# Swapping residues in an antibody against a heavy-metal-associated domain

The target is a heavy-metal-associated domain-containing protein from Bacteroidota.

Target sequence: MKNKEFKFKTNINCGGCIAKVKPALDGEVGIKNWHVDTDNTDKILTVELDSIEEDIVVEIIKAKGFSIENL

Starting antibody Fv, numbered sequentially along each chain: VH: EVQLVESGGGLVQPGGSLRLSCAASGFSLSDYQMHWVRQAPGKGLEWVAYIYLPFDSTSYADSVKGRFTISADTSKNTAYLQMNSLRAEDTAVYYCARTGAYPERSGGGGSPTSEIYWGQGTLVTVSS VL: DIQMTQSPSSLSASVGDRVTITCRASQSIFNMLAWYQQKPGKAPKLLIYSARNLASGVPSRFSGSRSGTDFTLTISSLQPEDFATYYCQQYFDYPLTFGQGTKVEIK

Modelled complex:
Amino acid sequence: MKNKEFKFKTNINCGGCIAKVKPALDGEVGIKNWHVDTDNTDKILTVELDSIEEDIVVEIIKAKGFSIENL
Amino acid sequence: EVQLVESGGGLVQPGGSLRLSCAASGFSLSDYQMHWVRQAPGKGLEWVAYIYLPFDSTSYADSVKGRFTISADTSKNTAYLQMNSLRAEDTAVYYCARTGAYPERSGGGGSPTSEIYWGQGTLVTVSS
Amino acid sequence: DIQMTQSPSSLSASVGDRVTITCRASQSIFNMLAWYQQKPGKAPKLLIYSARNLASGVPSRFSGSRSGTDFTLTISSLQPEDFATYYCQQYFDYPLTFGQGTKVEIK
């Protein structure tokens, strides 16, 4: 299957918060693209995944100390 | 084509200061995380600091926090490490490094750290 | 801080031998581990990223694996140019941390 897109509600609300998650999100090879809309009240994280399940993204974000839930 | 050239190392007394420079070419420093990593003679590698300009993001190893400041000048495509209150244990070869990821303002884009570029290093000796 | 415990600290091996170096993280780092090779007087060179992926230009005799928080670098058939010191490094969280290094000497 080709890449799948997922969206999550988070509390990633600033540039410093993005910098904290960025090494891990960039470091996971199954995440092909990601973006956080910090201007949105829900702080939507959008990811494009290849050959990994979306629960890995949830685990990574929680390990960084942020909240995350599927949309 | 990507090159990093460190300079500014030398001999300094304890309590002194030095500023290291990392001149970058072949890429825009404003698009990547830049790091300093050091290696004391005969010892292993120790991460020192990073800077990521789009988010004004910096972090430091505990061993240098409060004494070292990482910065960058995008007009010169150069990163800096200001080292104050130097101690003998700061004696090391200092490397600058750039990750292989291609950063974006709000997020990455699926380019893992498949490449990393290092400079040749510059020696800092802190001794009486 | 995430501590990386690397073993052995040194080893001697003959050309053609299979060499294995291990690294244990003090907590989960997912797959966010790199292996570096460093020769005397030179900057480190990336060998493996994301625990298992060969960096560009790295010979296929190098491989990486993961079991939980235990990571392994393997050289399937040691060559004379593989005399070097090897470091693991986690990049999951700051401060970034390295293992202590493993010096590989050719008999």

All structures and outcomes here are computed predictions, not measurements.

## Step 1: heavy-chain S to G at position 106

True or false: this swap strengthens binding.

Prediction: False; binding is essentially unchanged. In CDR-H3, S106 rests against target H35, whereas glycine makes backbone hydrogen bonds to target H35 and V36. The trade appears even, and the starting design stays.

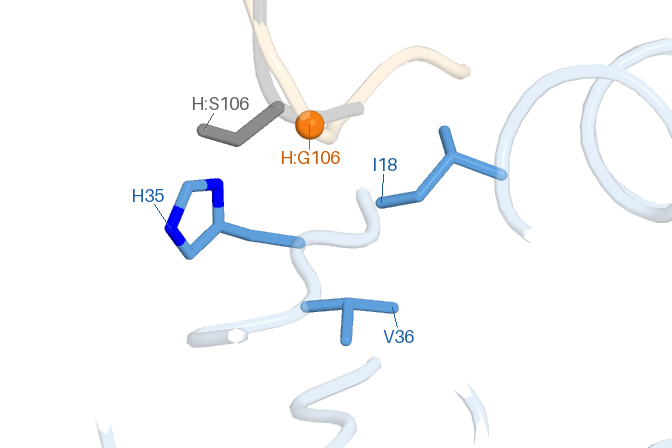
Heavy-chain S (gray) to G (orange) at position 106, with target I18, H35 and V36 (blue). Throughout, dashed lines are the polar contacts of just the one model drawn; the text goes by what most predictions agree on, which may be fewer bonds.

## Step 2: heavy-chain G to L at position 109, light-chain F to M at position 30

Any binding penalty from these swaps?

Prediction: Yes, a large one. Heavy-chain G109 grazes target D26 and W34, while light-chain F30, in CDR-L1, lies against target helix residues E59, I60 and A63. The variant cannot be placed reliably, so its contacts are unknown and neither swap can be singled out.

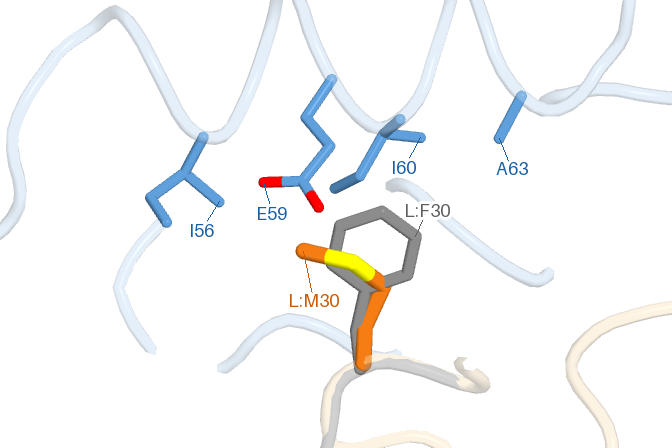
Light-chain F to M at position 30, with target I56, E59, I60 and A63.

## Step 3: heavy-chain Q to R at position 33 and G to I at position 110

Does this pair favour binding or disfavour it?

Prediction: Disfavours it. Heavy-chain Q33, in CDR-H1, brushes target K22, and heavy-chain G110 has no lasting contact. The variant's placement is uncertain, so repulsion between arginine and target K22, or a stiffer CDR-H3, are only guesses.

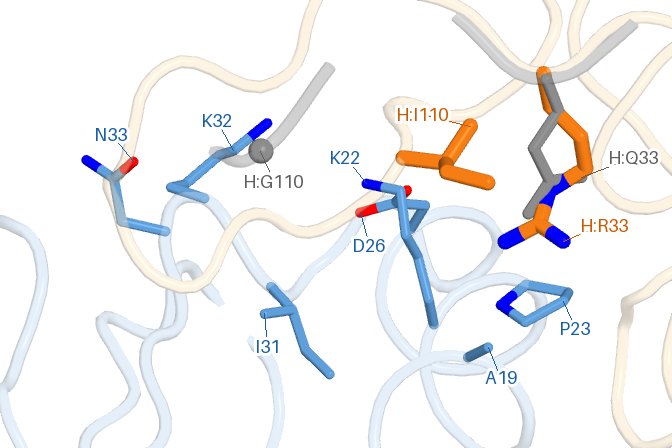
Heavy-chain Q to R at position 33 and G to I at position 110, overlaid on the earlier pose, with target K22, D26 and K32.

## Step 4: heavy-chain Y to F at position 52 and G to A at position 107

True or false: these swaps tighten binding.

Prediction: False; binding stays about level. In CDR-H2, Y52 meets target K22, and phenylalanine also reaches target I18 and A19 as the antibody shifts. Heavy-chain position 107 loses its faint contacts, while the heavy-chain A101 backbone gains a hydrogen bond to target K22. Neither swap is kept.

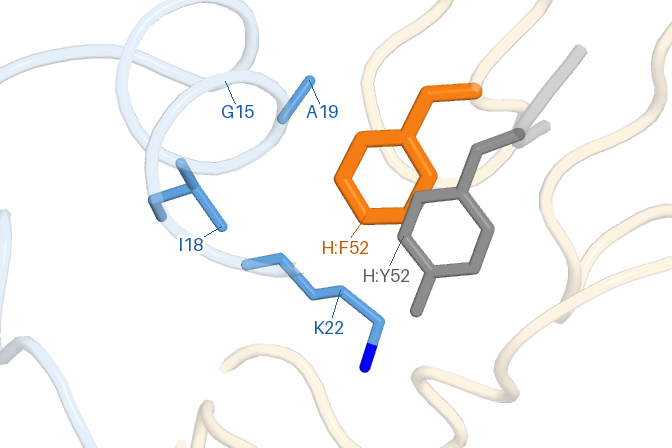
Heavy-chain Y to F at position 52, with target G15, I18, A19 and K22.

## Step 5: light-chain F to L at position 30

Does this swap cost any binding?

Prediction: Yes, it does. Phenylalanine covers target E59, I60 and A63, but the leucine variant has no dependable placement. Leucine is also hydrophobic, which suggests that this helix prefers a broad, flat ring.

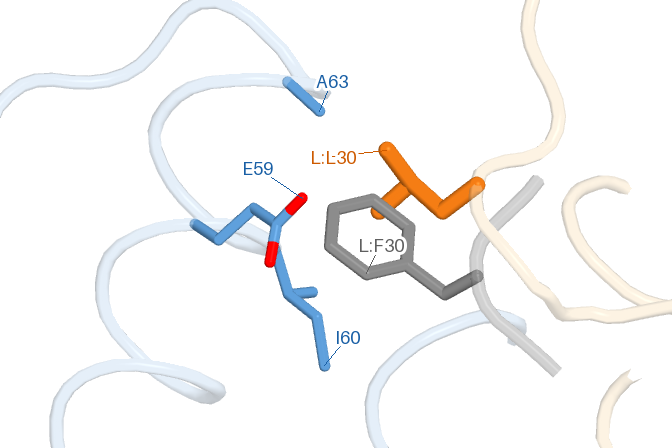
Light-chain F to L at position 30, with target E59, I60 and A63.

## Step 6: heavy-chain G to A at position 107

Alone, does this swap help binding or hinder it?

Prediction: Neither, it seems. Glycine skims target K22, W34 and H35, while alanine holds no contact. Heavy-chain A101 again gains its backbone bond to target K22, perhaps compensating. Glycine stays.

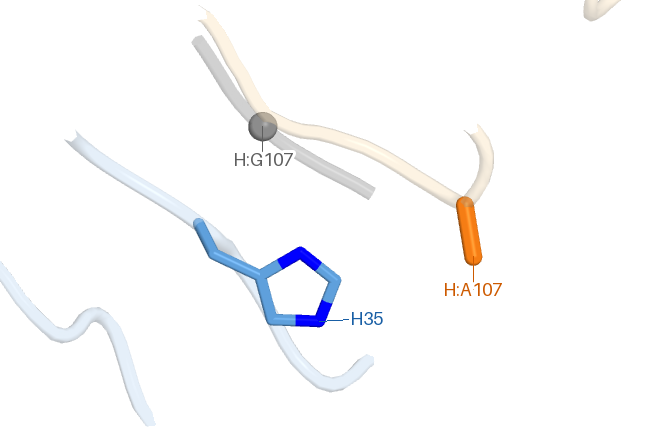
Heavy-chain G to A at position 107, with target H35 and the old antibody overlaid on the new pose.

## Step 7: heavy-chain Y to G at position 50 and S to G at position 111

True or false: these glycines strengthen binding.

Prediction: False; little changes. Removing the CDR-H2 tyrosine loses only a glancing touch on target A19, and CDR-H3 position 111 grazes target D26 either way. Neither side chain seems to contribute much in this design, and the swaps are dropped.

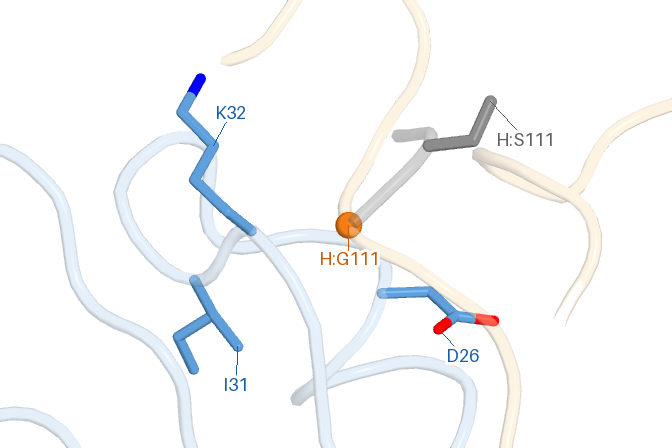
Heavy-chain S to G at position 111, with target D26, I31 and K32.

## Step 8: heavy-chain Y to W at position 52 and G to S at position 110

Any binding penalty from this pair?

Prediction: None, and no bonus either. Tryptophan adds target I18 and A19 to tyrosine's contact with K22. The new serine brushes target K32, while heavy-chain S106 leaves target H35. Heavy-chain position 52 apparently accepts various aromatic rings. The starting design remains the best design so far.

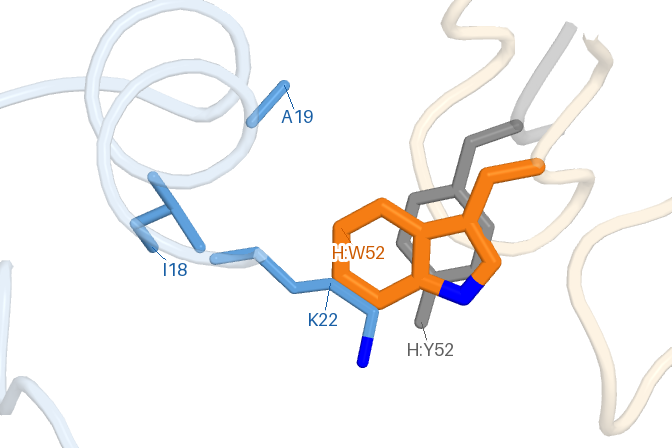
Heavy-chain Y to W at position 52, with target I18, A19 and K22.

## Step 9: light-chain L to F at position 96

Does this swap favour binding or disfavour it?

Prediction: Favours it, strongly. In CDR-L3, leucine has no stable target contact, but phenylalanine settles against target P23, which light-chain Y94 also contacts. Aromatic faces pair well with proline rings, which probably explains the gain even though heavy-chain S106 loses its packing against target H35. This becomes the best design so far.

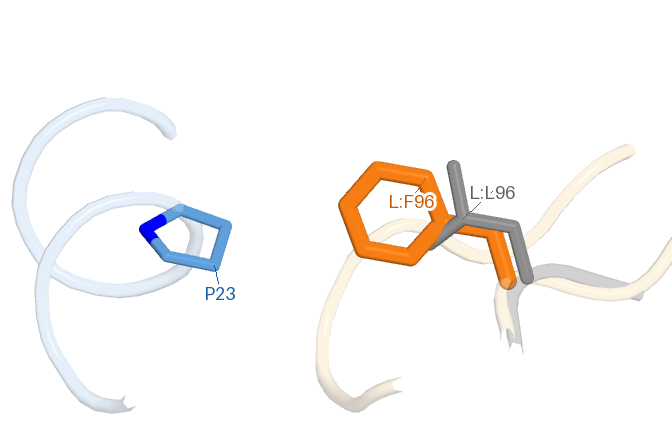
Light-chain L to F at position 96, with target P23.

## Step 10: light-chain S to D at position 50 and F to Y at position 92

True or false: these swaps improve binding.

Prediction: False; binding gets much weaker. Light-chain S50 touches target V29, while light-chain F92 sits against target A24 and K64, its backbone hydrogen-bonding to that lysine. The variant has no trustworthy placement. Either a charge or a hydroxyl could be costly to bury here.

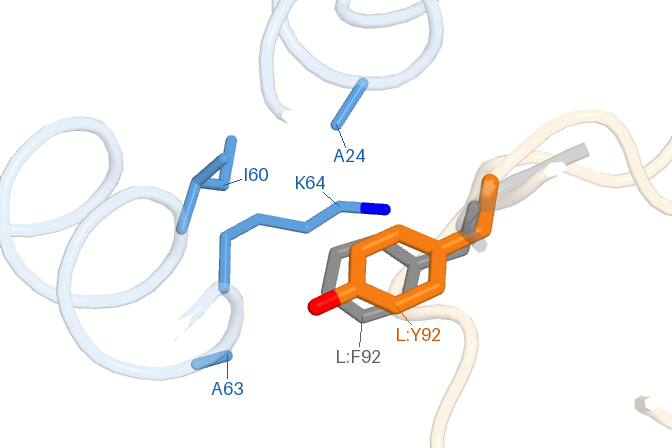
Light-chain F to Y at position 92, with target A24, I60, A63 and K64.

## Step 11: light-chain M to V at position 32 and N to R at position 53

Do these swaps carry a binding penalty?

Prediction: No, they bring a bonus. In CDR-L1, valine keeps methionine's contacts with target A24 and G27 but gives up E28 and I60. In CDR-L2, arginine reaches target V29, where asparagine had no steady partner.

New hydrogen bonds join light-chain N31 to target E28, light-chain S50 to the target G27 backbone, and the heavy-chain G108 backbone to target K22. Heavy-chain Q33 and light-chain Y49 lose their packing. The light chain may be seating more closely, though the credit cannot be divided. Both swaps carry forward.

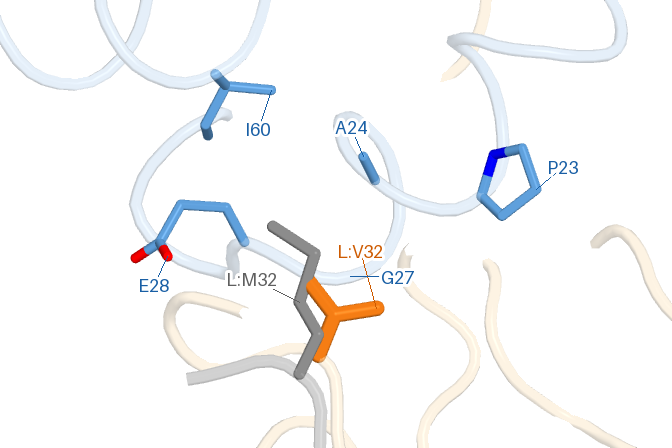
Light-chain M to V at position 32, with target A24, G27, E28 and I60.

## Step 12: heavy-chain E to G at position 104

Is this swap good or bad for binding?

Prediction: Neither, apparently. This CDR-H3 position has no persistent target contact before or after, which may be why losing the charge matters little. Glutamate stays.

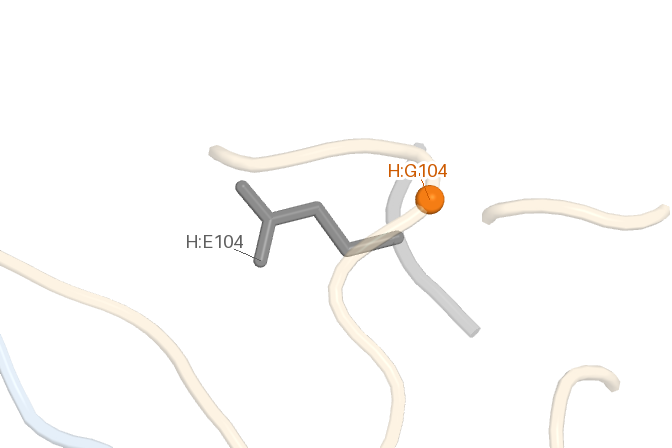
Heavy-chain E to G at position 104, with no target residue near enough to draw.

## Step 13: heavy-chain F to Y at position 55, light-chain N to S at position 31

True or false: this pair strengthens binding.

Prediction: True, binding improves. In CDR-H2, tyrosine keeps phenylalanine's contact with target G15 but loses I18. In CDR-L1, serine retains asparagine's hydrogen bond to target E28, adds one from its own backbone, and bonds to the target V29 backbone. A short polar side chain may fit this target loop better.

CDR-H3 also rearranges its backbone bonds: heavy-chain G108 replaces G107 opposite target V36, heavy-chain G109 releases target W34, and heavy-chain A101 and S106 engage target K22 and H35, respectively. Neither swap is tested alone, and both join the best design so far.

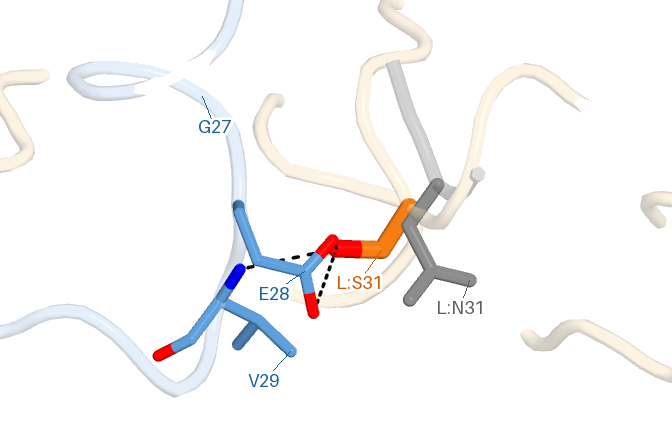
Light-chain N to S at position 31, with target G27, E28 and V29.

## Step 14: heavy-chain G to Y at position 110

Any binding penalty from this swap?

Prediction: Yes, a penalty. Glycine pairs backbone to backbone with W34 in a target strand. Tyrosine instead leans on target D26 and K32, and neighbouring loop residues lose hydrogen bonds to target K22, H35 and V36. The added packing seems a poor exchange for that network.

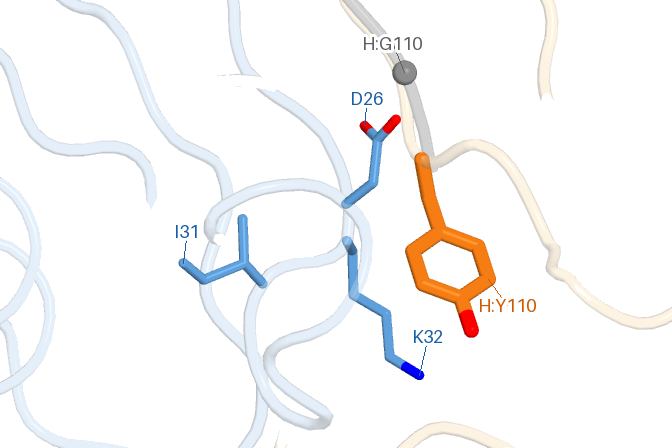
Heavy-chain G to Y at position 110, with target D26, I31 and K32 and the old antibody overlaid on the new pose.

## Step 15: heavy-chain A to R at position 101 and S to L at position 111

Do these swaps favour binding or disfavour it?

Prediction: They disfavour it. Arginine preserves alanine's backbone bond to target K22, but leucine loses serine's backbone bond to target D26 and its contact with N33. The loop's pairing with the target strand also slips by one residue, which may contribute.

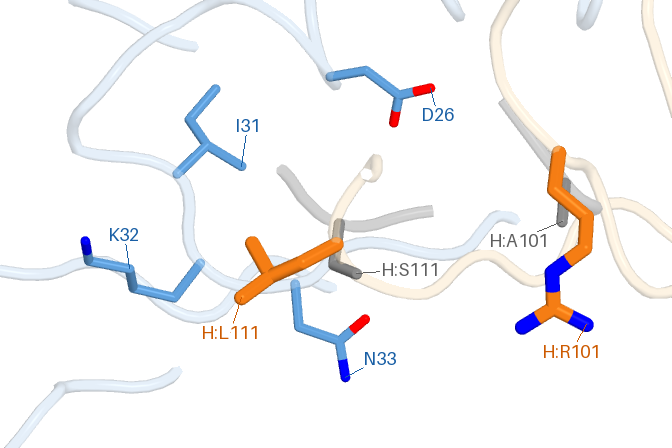
Heavy-chain A to R at position 101 and S to L at position 111, with target D26, I31, K32 and N33.

## Step 16: heavy-chain S to L at position 111

True or false: this swap alone strengthens binding.

Prediction: False; binding gets weaker. Serine's hold on target D26 and N33 gives way to faint touches on D26 and K32. Other CDR-H3 backbone bonds break, and a new salt bridge from heavy-chain E104 to target K22 apparently cannot compensate. Leucine may be too bulky here.

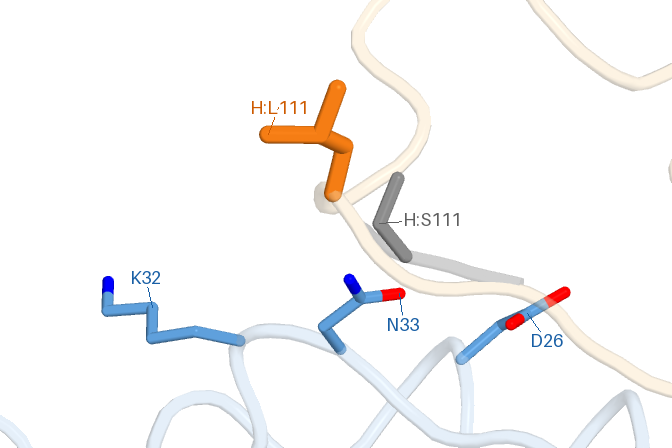
Heavy-chain S to L at position 111, with target D26, K32 and N33.

## Step 17: heavy-chain S to G at position 111, light-chain F to L at position 96

Does binding pay a price for this pair?

Prediction: Yes, a steep one. Leucine loses the ring's contact with target P23, and glycine only skims target D26 and K32. Heavy-chain Y52, S57 and S106 lose contacts too. Step 9 points to the missing ring, but heavy-chain S111 is more engaged than in step 7, so both swaps may matter.

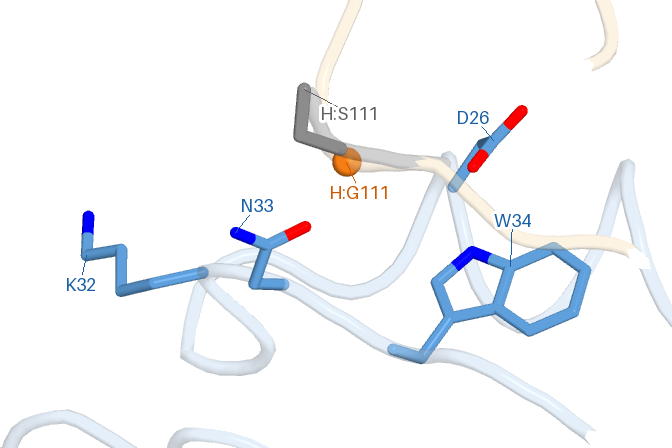
Heavy-chain S to G at position 111, with target D26, K32, N33 and W34.

## The final design

The best design overall comes from step 13 and is predicted to bind far better than the start. It carries heavy-chain Y55 and light-chain S31, V32, R53 and F96.

Final sequence: VH: EVQLVESGGGLVQPGGSLRLSCAASGFSLSDYQMHWVRQAPGKGLEWVAYIYLPYDSTSYADSVKGRFTISADTSKNTAYLQMNSLRAEDTAVYYCARTGAYPERSGGGGSPTSEIYWGQGTLVTVSS VL: DIQMTQSPSSLSASVGDRVTITCRASQSIFSVLAWYQQKPGKAPKLLIYSARRLASGVPSRFSGSRSGTDFTLTISSLQPEDFATYYCQQYFDYPFTFGQGTKVEIK

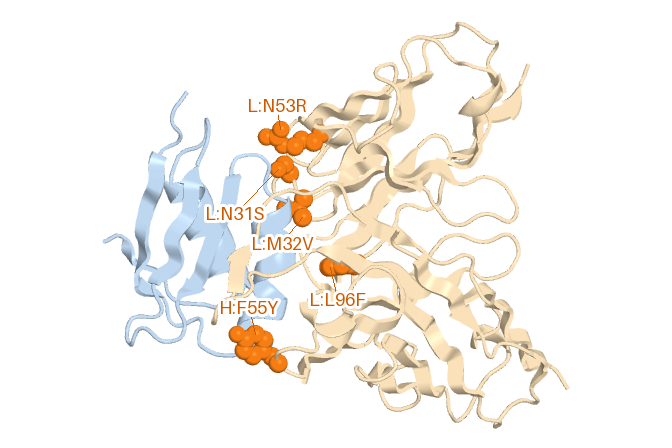
The final complex, with the target pale blue, the antibody pale orange and side chains that differ from the start as orange spheres.

## What this target wants from a binder

The predictions favour light-chain aromatic rings against the target's helices: F96 and Y94 on target P23, F30 on target E59 and I60, and F92 around target A24 and K64. Single swaps support light-chain F96 and F30 most directly. Nearby, acidic light-chain D93 forms a salt bridge with target K64.

Around target G27 to V29, they favour small light-chain residues (S31, V32 and S50), with light-chain R53 reaching target V29, although this evidence comes from paired swaps. On the heavy chain, aromatics at positions 52 and 55 cover target G15, I18 and A19. Small residues at heavy-chain positions 106 to 111 appear to let the backbone bond along target W34 to V36.

The predictions argue against leucine at light-chain positions 30 and 96, light-chain D50 combined with Y92, and bulky side chains at heavy-chain positions 110 and 111.